# Antibody Fv design against fungal sorting nexin-3

Target, sorting nexin-3: MSGKREFKSFGSTEETMFSQHHKIPSTSEMYAEPENFLEIEVRNPKTHVPNGVDQRGMYTDYEIICRTNLPNFHKRASRVRRRYSDFEFFRKCLLKEISMLNNPRVVVPHLPGKIYLSNRFSDEVIEERRQGLNRWMQIVAGHPLLQSGSKTLIRFIEDDKFVG

Starting Fv, numbered sequentially along each chain: VH: EVQLLESGGGLVQPGGSLRLSCAASGFPISRRTMSWVRQAPGKGLEWVSAINGHTGSTYYADSVKGRFTISRDNSKNTLYLQMNSLRAEDTAVYYCARAHSIGYPGLGLWGRGTLVTVSS VL: QSVLTQPPSVSAAPGQKVTISCSGSSSNIGRHYVSWYQQLPGTAPKLLIYDNNWRPSGIPDRFSGSKSGTSATLGITGLQTGDEADYYCGTLDDSLGAHVFGGGTKLTVL

The two are predicted to dock like this:
Amino acid sequence: MSGKREFKSFGSTEETMFSQHHKIPSTSEMYAEPENFLEIEVRNPKTHVPNGVDQRGMYTDYEIICRTNLPNFHKRASRVRRRYSDFEFFRKCLLKEISMLNNPRVVVPHLPGKIYLSNRFSDEVIEERRQGLNRWMQIVAGHPLLQSGSKTLIRFIEDDKFVG
Amino acid sequence: EVQLLESGGGLVQPGGSLRLSCAASGFPISRRTMSWVRQAPGKGLEWVSAINGHTGSTYYADSVKGRFTISRDNSKNTLYLQMNSLRAEDTAVYYCARAHSIGYPGLGLWGRGTLVTVSS
Amino acid sequence: QSVLTQPPSVSAAPGQKVTISCSGSSSNIGRHYVSWYQQLPGTAPKLLIYDNNWRPSGIPDRFSGSKSGTSATLGITGLQTGDEADYYCGTLDDSLGAHVFGGGTKLTVL
């Protein structure tokens, strides 16, 4: 199935002539999507403490939720987890991919800065980073040329593990 | 934060009218389907009405068709329910609710509700 | 008299598992996504499950949803006294042209 809703209209003349009954449209029209949308959110930070290590090896990852009917995406809904270093790697891969595209210039914003403070695992600092990553992700995933042409973007949003 | 706040409930006589408001904050009401859901005292949930955020198309439960009108003012970010020809069976807490995401029928955000009592 | 049928009540002890069923038809559950709602006493409903089996942020993984044919099921494991609430299924119905809810299930944790 394509990742895109049917564009057929209900009650078309051809369908009306065949059925001889009033066409009963699906009630899913109550929740009908706009043409070509993408919603994305970076949420639900979680800090991990690997076995046998207190602060060394600790890291925070974030859930990326995406819902879309864009035809290039393979999943209508996806949920993956990414850590800050995954965003850094993604940005590097994305810039390399953009340099190979035949399309006009695309500007990828800088990520929110790294956190070097001793309180980098406090709830306040983690939430500030989540908000910055969320804004960044919405800009990148909302860009029409990346939506239509970036396989890197699709893999970052959909793949369980991001490898580039 | 993302919130919905209903107002305008109260006591009204049968045959009377009332207008409910739902003020939304933290998101534009024009992006997602908004709904009214009611719950009579001691009873379950009953869907009343919805407006699709993108098309503006409106939908009504059979029990309220012709008597209730859902509408919105996008500039005020407010959803309305005009209730006319009220009956005793319309007595309920009325909730404003928003679809959890675009294209899906789950109602993810709910207000606290406003009580409408129809009694003589 | 909802078109979606739920048991009126279920009960289980703390720590146990319970399932709550929602039976519908081909005009509703058979063709539309199912959602589940929790309503604690005196509060507004809260979404637990959407799109048959997805959890919103903040809902613990001991809540689960599934759908088969024209029926849906909410599963709750590791029951806690705070789970004592009313539970509703909801979906669309093409025959009614409406959003519909089940009649509700009262969960008692004994």

All structures and effects on binding were computed, not measured.

Variant 1. VH N52D was predicted to bind more weakly than the starting design. Asn52, in CDR-H2, had hydrogen-bonded to the backbone of target Met30 and Ala32, whereas the variant could not be confidently placed. Aspartate cannot donate hydrogen bonds to backbone carbonyls as an amide can, which may explain the loss.

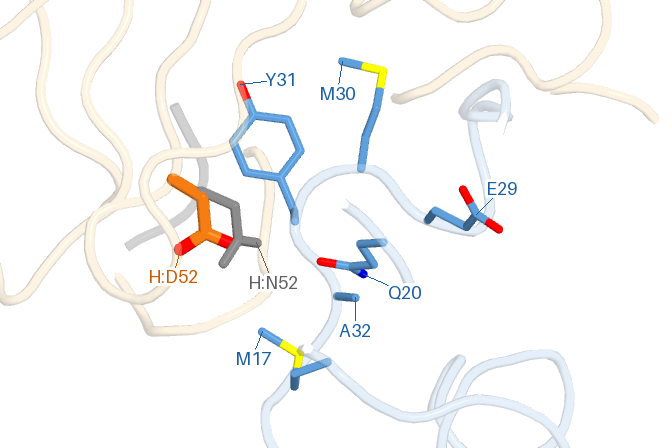
VH N52D near target Glu29, Met30, Tyr31 and Ala32, with the old side chain gray, the new one orange and target residues blue. In every panel, a dashed line is a polar contact in that particular model; the text counts only contacts that most of the models share.

Variant 2. With VH P105H, predicted binding improved greatly. In CDR-H3, Pro105 had rested against target Tyr31, while His105 packed and hydrogen-bonded with target Arg67. VH Ser101 also gained a bond to target Glu39, although VH Gly103 and VL His99 lost theirs to Tyr31. Replacing the rigid proline may have let the loop settle better against the target's strands. This became the best design so far.

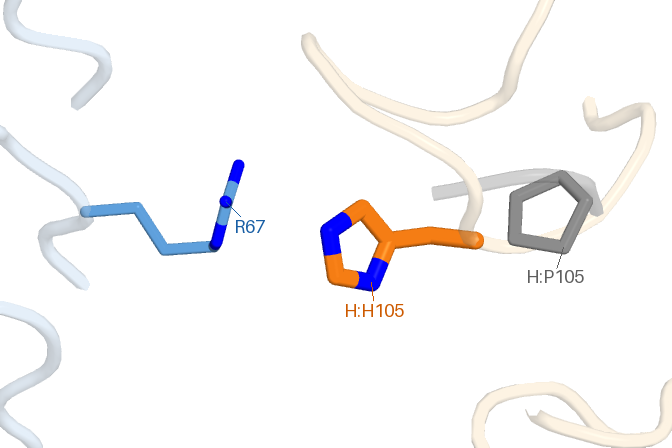
VH P105H beside target Arg67, with the old binder laid onto the new pose.

Variant 3. The complex bearing VH T33W+S101N+I102F was predicted to be much looser than that of the best design so far. Thr33 had engaged target Met30 and Tyr31, Ser101 had bonded to target Glu39 and Arg67, and Ile102 had lain against target Glu33, Phe37 and Glu39. No reliable arrangement emerged afterward. Two bulky aromatics may have crowded the interface, but no mutation was tested alone.

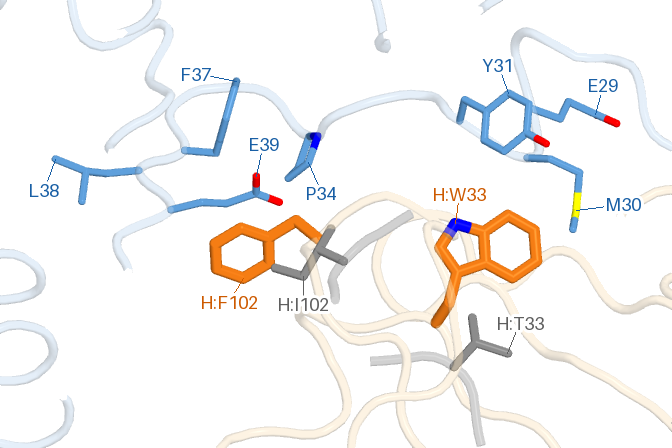
VH I102F and T33W near target Met30, Tyr31, Phe37 and Glu39.

Variant 4. Predicted binding by VL H32N fell far below that of the best design so far. His32, in CDR-L1, had only grazed target Thr27. Asn32 made no consistent contact, and the Fv shifted on the target. So faint a contact does not explain so large a loss.

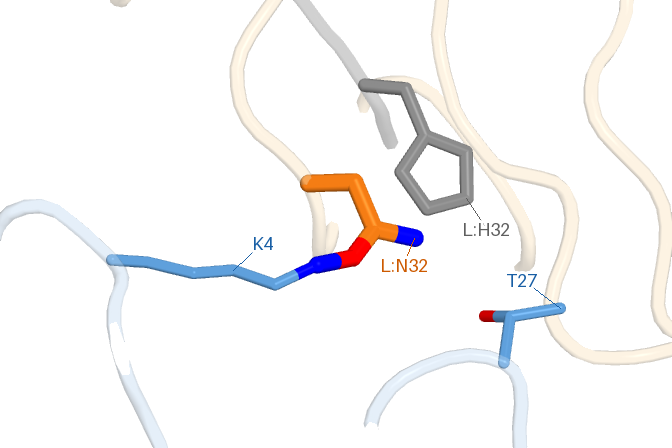
VL H32N near target Lys4 and Thr27.

Variant 5. For VH S101R+H105P with VL H99N, predicted binding deteriorated. Arg101 gave up serine's bonds to target Glu39 and Arg67 and pressed its positive charge against Arg67. Pro105 returned from Arg67 to target Tyr31, while VL Asn99 turned a faint touch on Tyr31 into packing and a hydrogen bond. Losing the serine bonds and reversing a favorable mutation probably outweighed that gain.

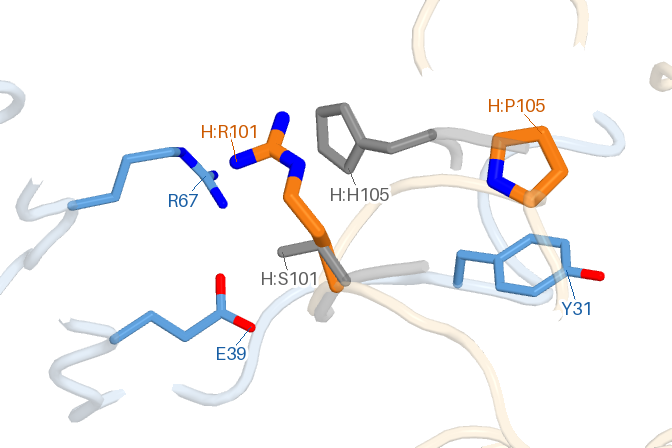
VH S101R and H105P near target Tyr31, Glu39 and Arg67.

Variant 6. VH N52L gave a complex modelled as looser than that of the best design so far. Leucine kept the packing on target Met30 but lost asparagine's bonds to the backbone of target Glu29, Met30 and Ala32. The Fv shifted, and VH Thr33 and Trp47 lost their hold on this helix. Together with N52D, this suggested that the site needed a hydrogen-bond donor, beyond a side chain of suitable size.

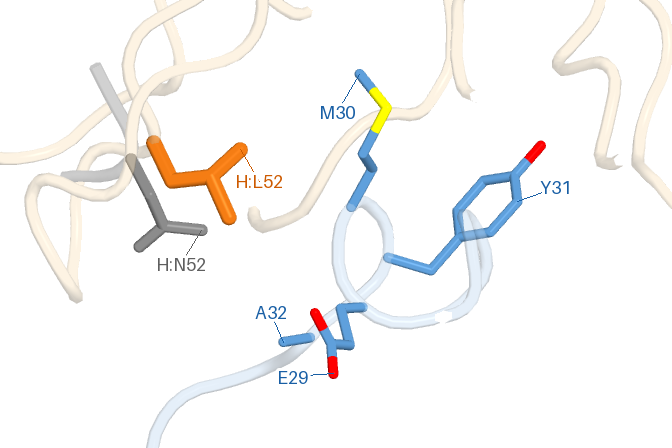
VH N52L beside target Glu29, Met30, Tyr31 and Ala32.

Variant 7. Predicted binding by VH Y104R with VL P56A+H99N surpassed that of the best design so far. Tyr104 had packed on target Tyr31, whereas Arg104 lay against target Arg67 despite their like charges, and VH His105 moved from Arg67 to Tyr31. VL Asn99 again packed and bonded with Tyr31, which histidine had only brushed. Unlike Pro56, VL Ala56 lightly touched target Arg43, and the nearby VL Gly58 backbone bonded to target Asn44. These new bonds may have helped, but credit could not be divided. All three mutations were carried forward.

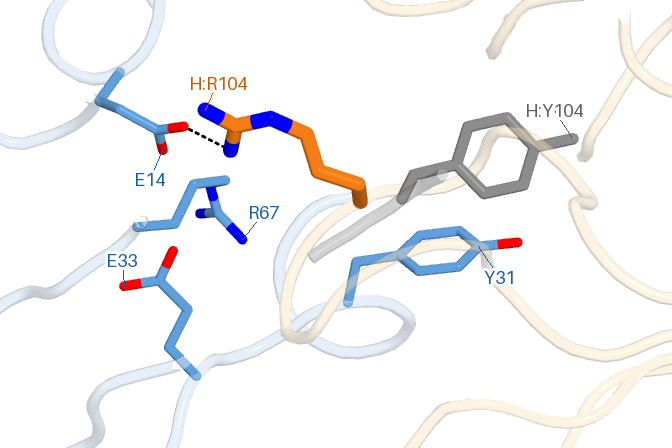
VH Y104R near target Tyr31, Glu33 and Arg67.

Variant 8. With VL Y33F+N53D, predicted binding improved. One mutation removed a hydroxyl from CDR-L1 and the other added a negative charge to CDR-L2. Neither position held a lasting target contact before or after, so the contacts left the gain unexplained. Both were kept in the best design so far.

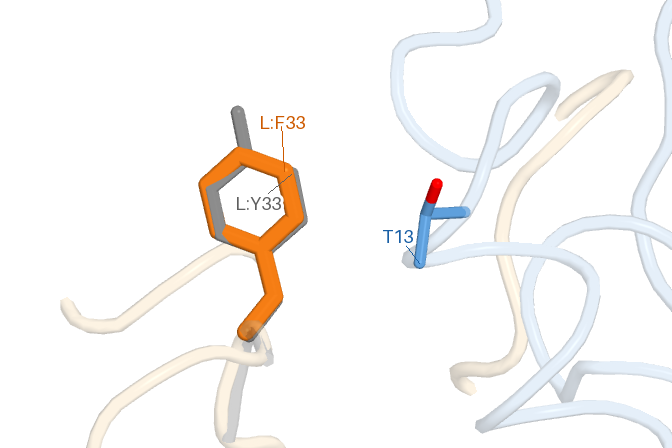
VL Y33F near target Thr13.

Variant 9. The complex with VH S101N+G103D was computed to be looser than that of the best design so far. Gly103 had only skimmed target Tyr31 and Glu33. Asp103 formed salt bridges with target Arg67 and Arg76 and packed on target Phe37, but sat against the like-charged Glu33. Asn101 merely packed on Arg67, losing serine's bonds to it and to target Glu39, and the VH Ile102 backbone also let go of Arg67. The salt bridges apparently did not repay the disrupted hydrogen bonds.

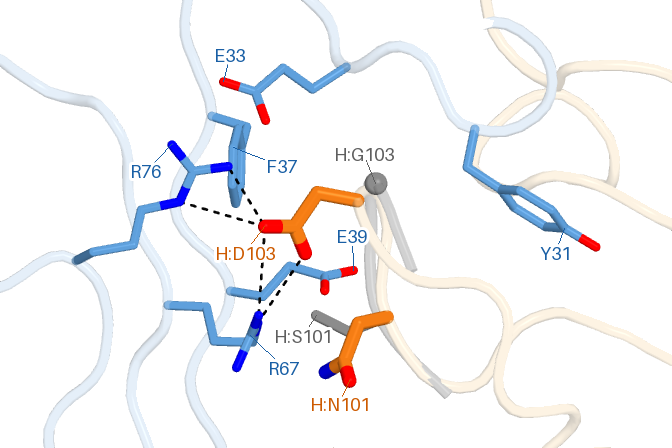
VH G103D and S101N near target Glu33, Phe37, Glu39, Arg67 and Arg76.

Variant 10. Predicted binding by VH Y59N resembled that of the best design so far. Tyr59, in CDR-H2, had covered target Pro25, Glu29 and Met30 and bonded to the Glu29 backbone. Asn59 kept only the Met30 packing, suggesting that the ring's other contacts contributed little. Tyrosine was retained.

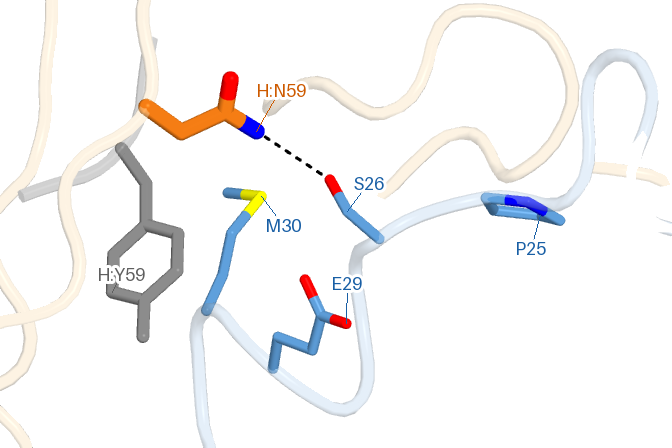
VH Y59N near target Pro25, Glu29 and Met30.

Variant 11. For VH I102N+H105V, predicted binding deteriorated sharply. Asn102 kept isoleucine's contacts with target Glu33, Pro34, Phe37 and Glu39 and added a side-chain bond to Glu39. Val105 packed on target Tyr31, as histidine had, while VL Ser57 lost its bond to target Asn44. With so much preserved, the contacts explained little. Burying a polar amide against Pro34 and Phe37 may have been costly, though valine could also have been responsible.

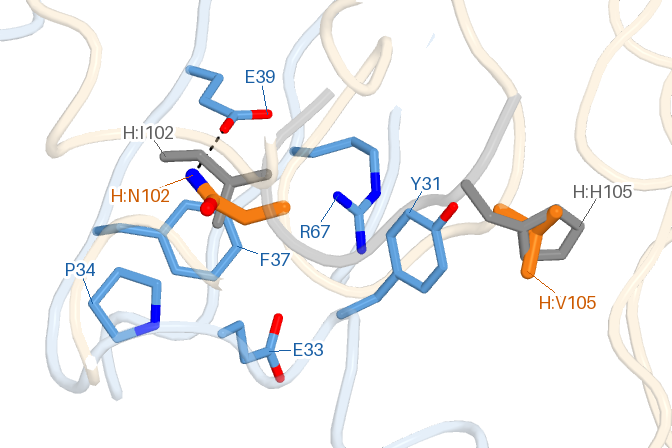
VH I102N and H105V near target Tyr31, Pro34, Phe37 and Glu39.

Variant 12. VL A56S was predicted to give a much looser complex than the best design so far. Alanine had brushed target Arg43, and serine brushed both Arg43 and target Asn44. Farther away, VH Ser101 lost its bond to target Glu39 and VH Tyr59 its bond to the target Glu29 backbone, though VH Ile102 gained packing on target Ile65 and Cys66. The added hydroxyl may have subtly reseated the Fv, since the local contacts did not account for the drop.

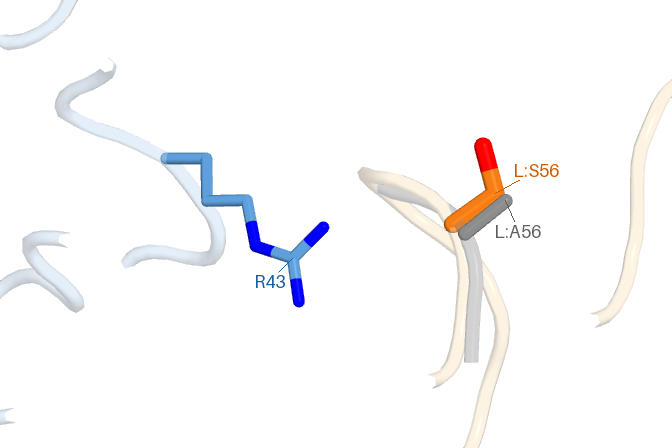
VL A56S beside target Arg43.

Variant 13. Predicted binding by VH R32K with VL N99L trailed far behind that of the best design so far. Lys32 preserved arginine's salt bridge with target Glu39. Leu99 lost asparagine's hydrogen bond and most of its contact with target Tyr31, which gained a bond from VH Ser35. Leucine's inability to pair with the tyrosine hydroxyl seemed the likelier cause, although it was not isolated.

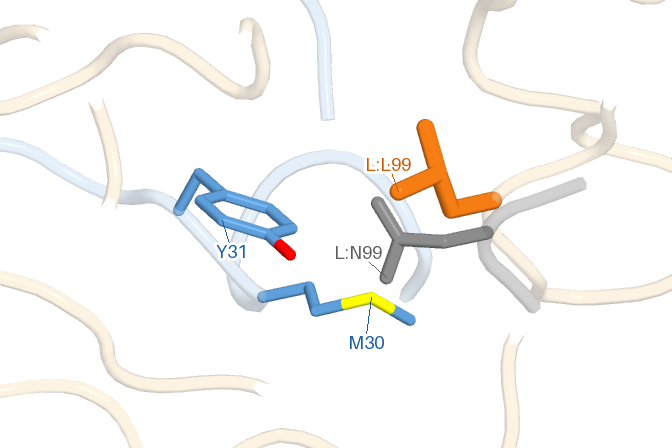
VL N99L near target Met30 and Tyr31.

Variant 14. With VH T33P+G103A+R104M, predicted binding worsened greatly. Pro33 packed on target Tyr31, as threonine had. Ala103 pressed on target Glu33, which glycine had only skimmed, and Met104 lay on Tyr31 rather than target Arg67. VH Ser101 lost its bonds to target Glu39 and Arg67, and the VH Ile102 backbone lost its bond to Arg67, although VL Asp51 gained a salt bridge there. As in variant 9, replacing Gly103 may have distorted the loop, but other mutations accompanied it both times.

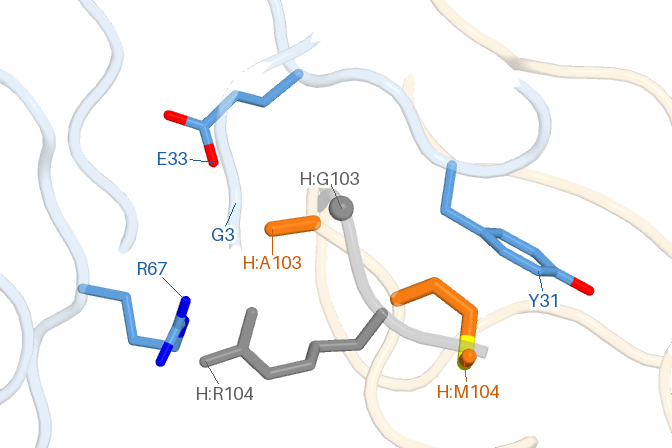
VH R104M and G103A near target Tyr31, Glu33 and Arg67.

Variant 15. The complex with VL S95D was predicted to be looser than that of the best design so far. Neither serine nor aspartate at this CDR-L3 position touched the target consistently, so the contacts offered no explanation for the cost of the added charge.

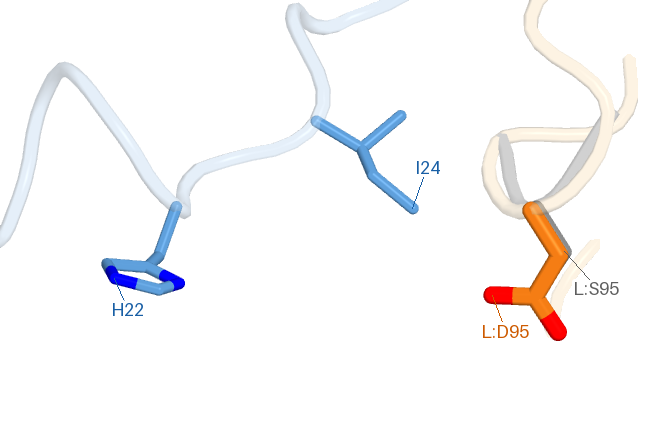
VL S95D near target His22 and Ile24.

The best design overall was variant 8, carrying VH Y104R+P105H and VL Y33F+N53D+P56A+H99N. It had a confidently modelled interface and was predicted to bind far better than the starting design.

Final Fv: VH: EVQLLESGGGLVQPGGSLRLSCAASGFPISRRTMSWVRQAPGKGLEWVSAINGHTGSTYYADSVKGRFTISRDNSKNTLYLQMNSLRAEDTAVYYCARAHSIGRHGLGLWGRGTLVTVSS VL: QSVLTQPPSVSAAPGQKVTISCSGSSSNIGRHFVSWYQQLPGTAPKLLIYDNDWRASGIPDRFSGSKSGTSATLGITGLQTGDEADYYCGTLDDSLGANVFGGGTKLTVL

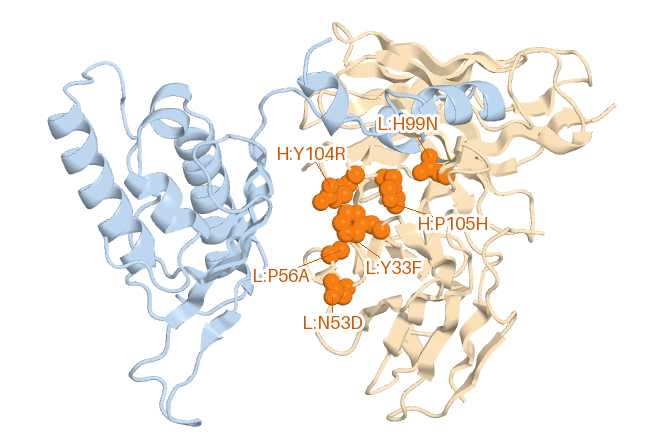
The whole final complex, with the target pale blue, the binder pale orange and side chains differing from the start shown as orange spheres.

Along the target's Thr27 to Tyr31 helix, the predictions favored a neutral amide at VH 52 to bond to the backbone of target Met30 and Ala32. They also favored surrounding target Tyr31 with VH Thr33, VH His105, VL Leu92 and a polar partner such as VL Asn99. Around target Phe37, Glu39 and Arg67, they favored a small hydroxyl at VH 101, an aliphatic side chain at VH 102 and glycine at VH 103, with positive VH Arg32 pairing with Glu39. These preferences came largely from combined mutations and remained tentative, as did the contribution of VH Arg104. Target Arg43 and Asn44 were held by hydrogen bonds from in and around CDR-L2, where alanine was preferred to serine at VL 56.

The predictions disfavored aspartate or leucine at VH 52, proline at VH 105, and combinations that enlarged VH 101 or disturbed its bonds to target Glu39 and Arg67. VH Tyr59 tolerated a smaller side chain, whereas VL H32N and S95D lowered predicted binding from positions with little or no target contact.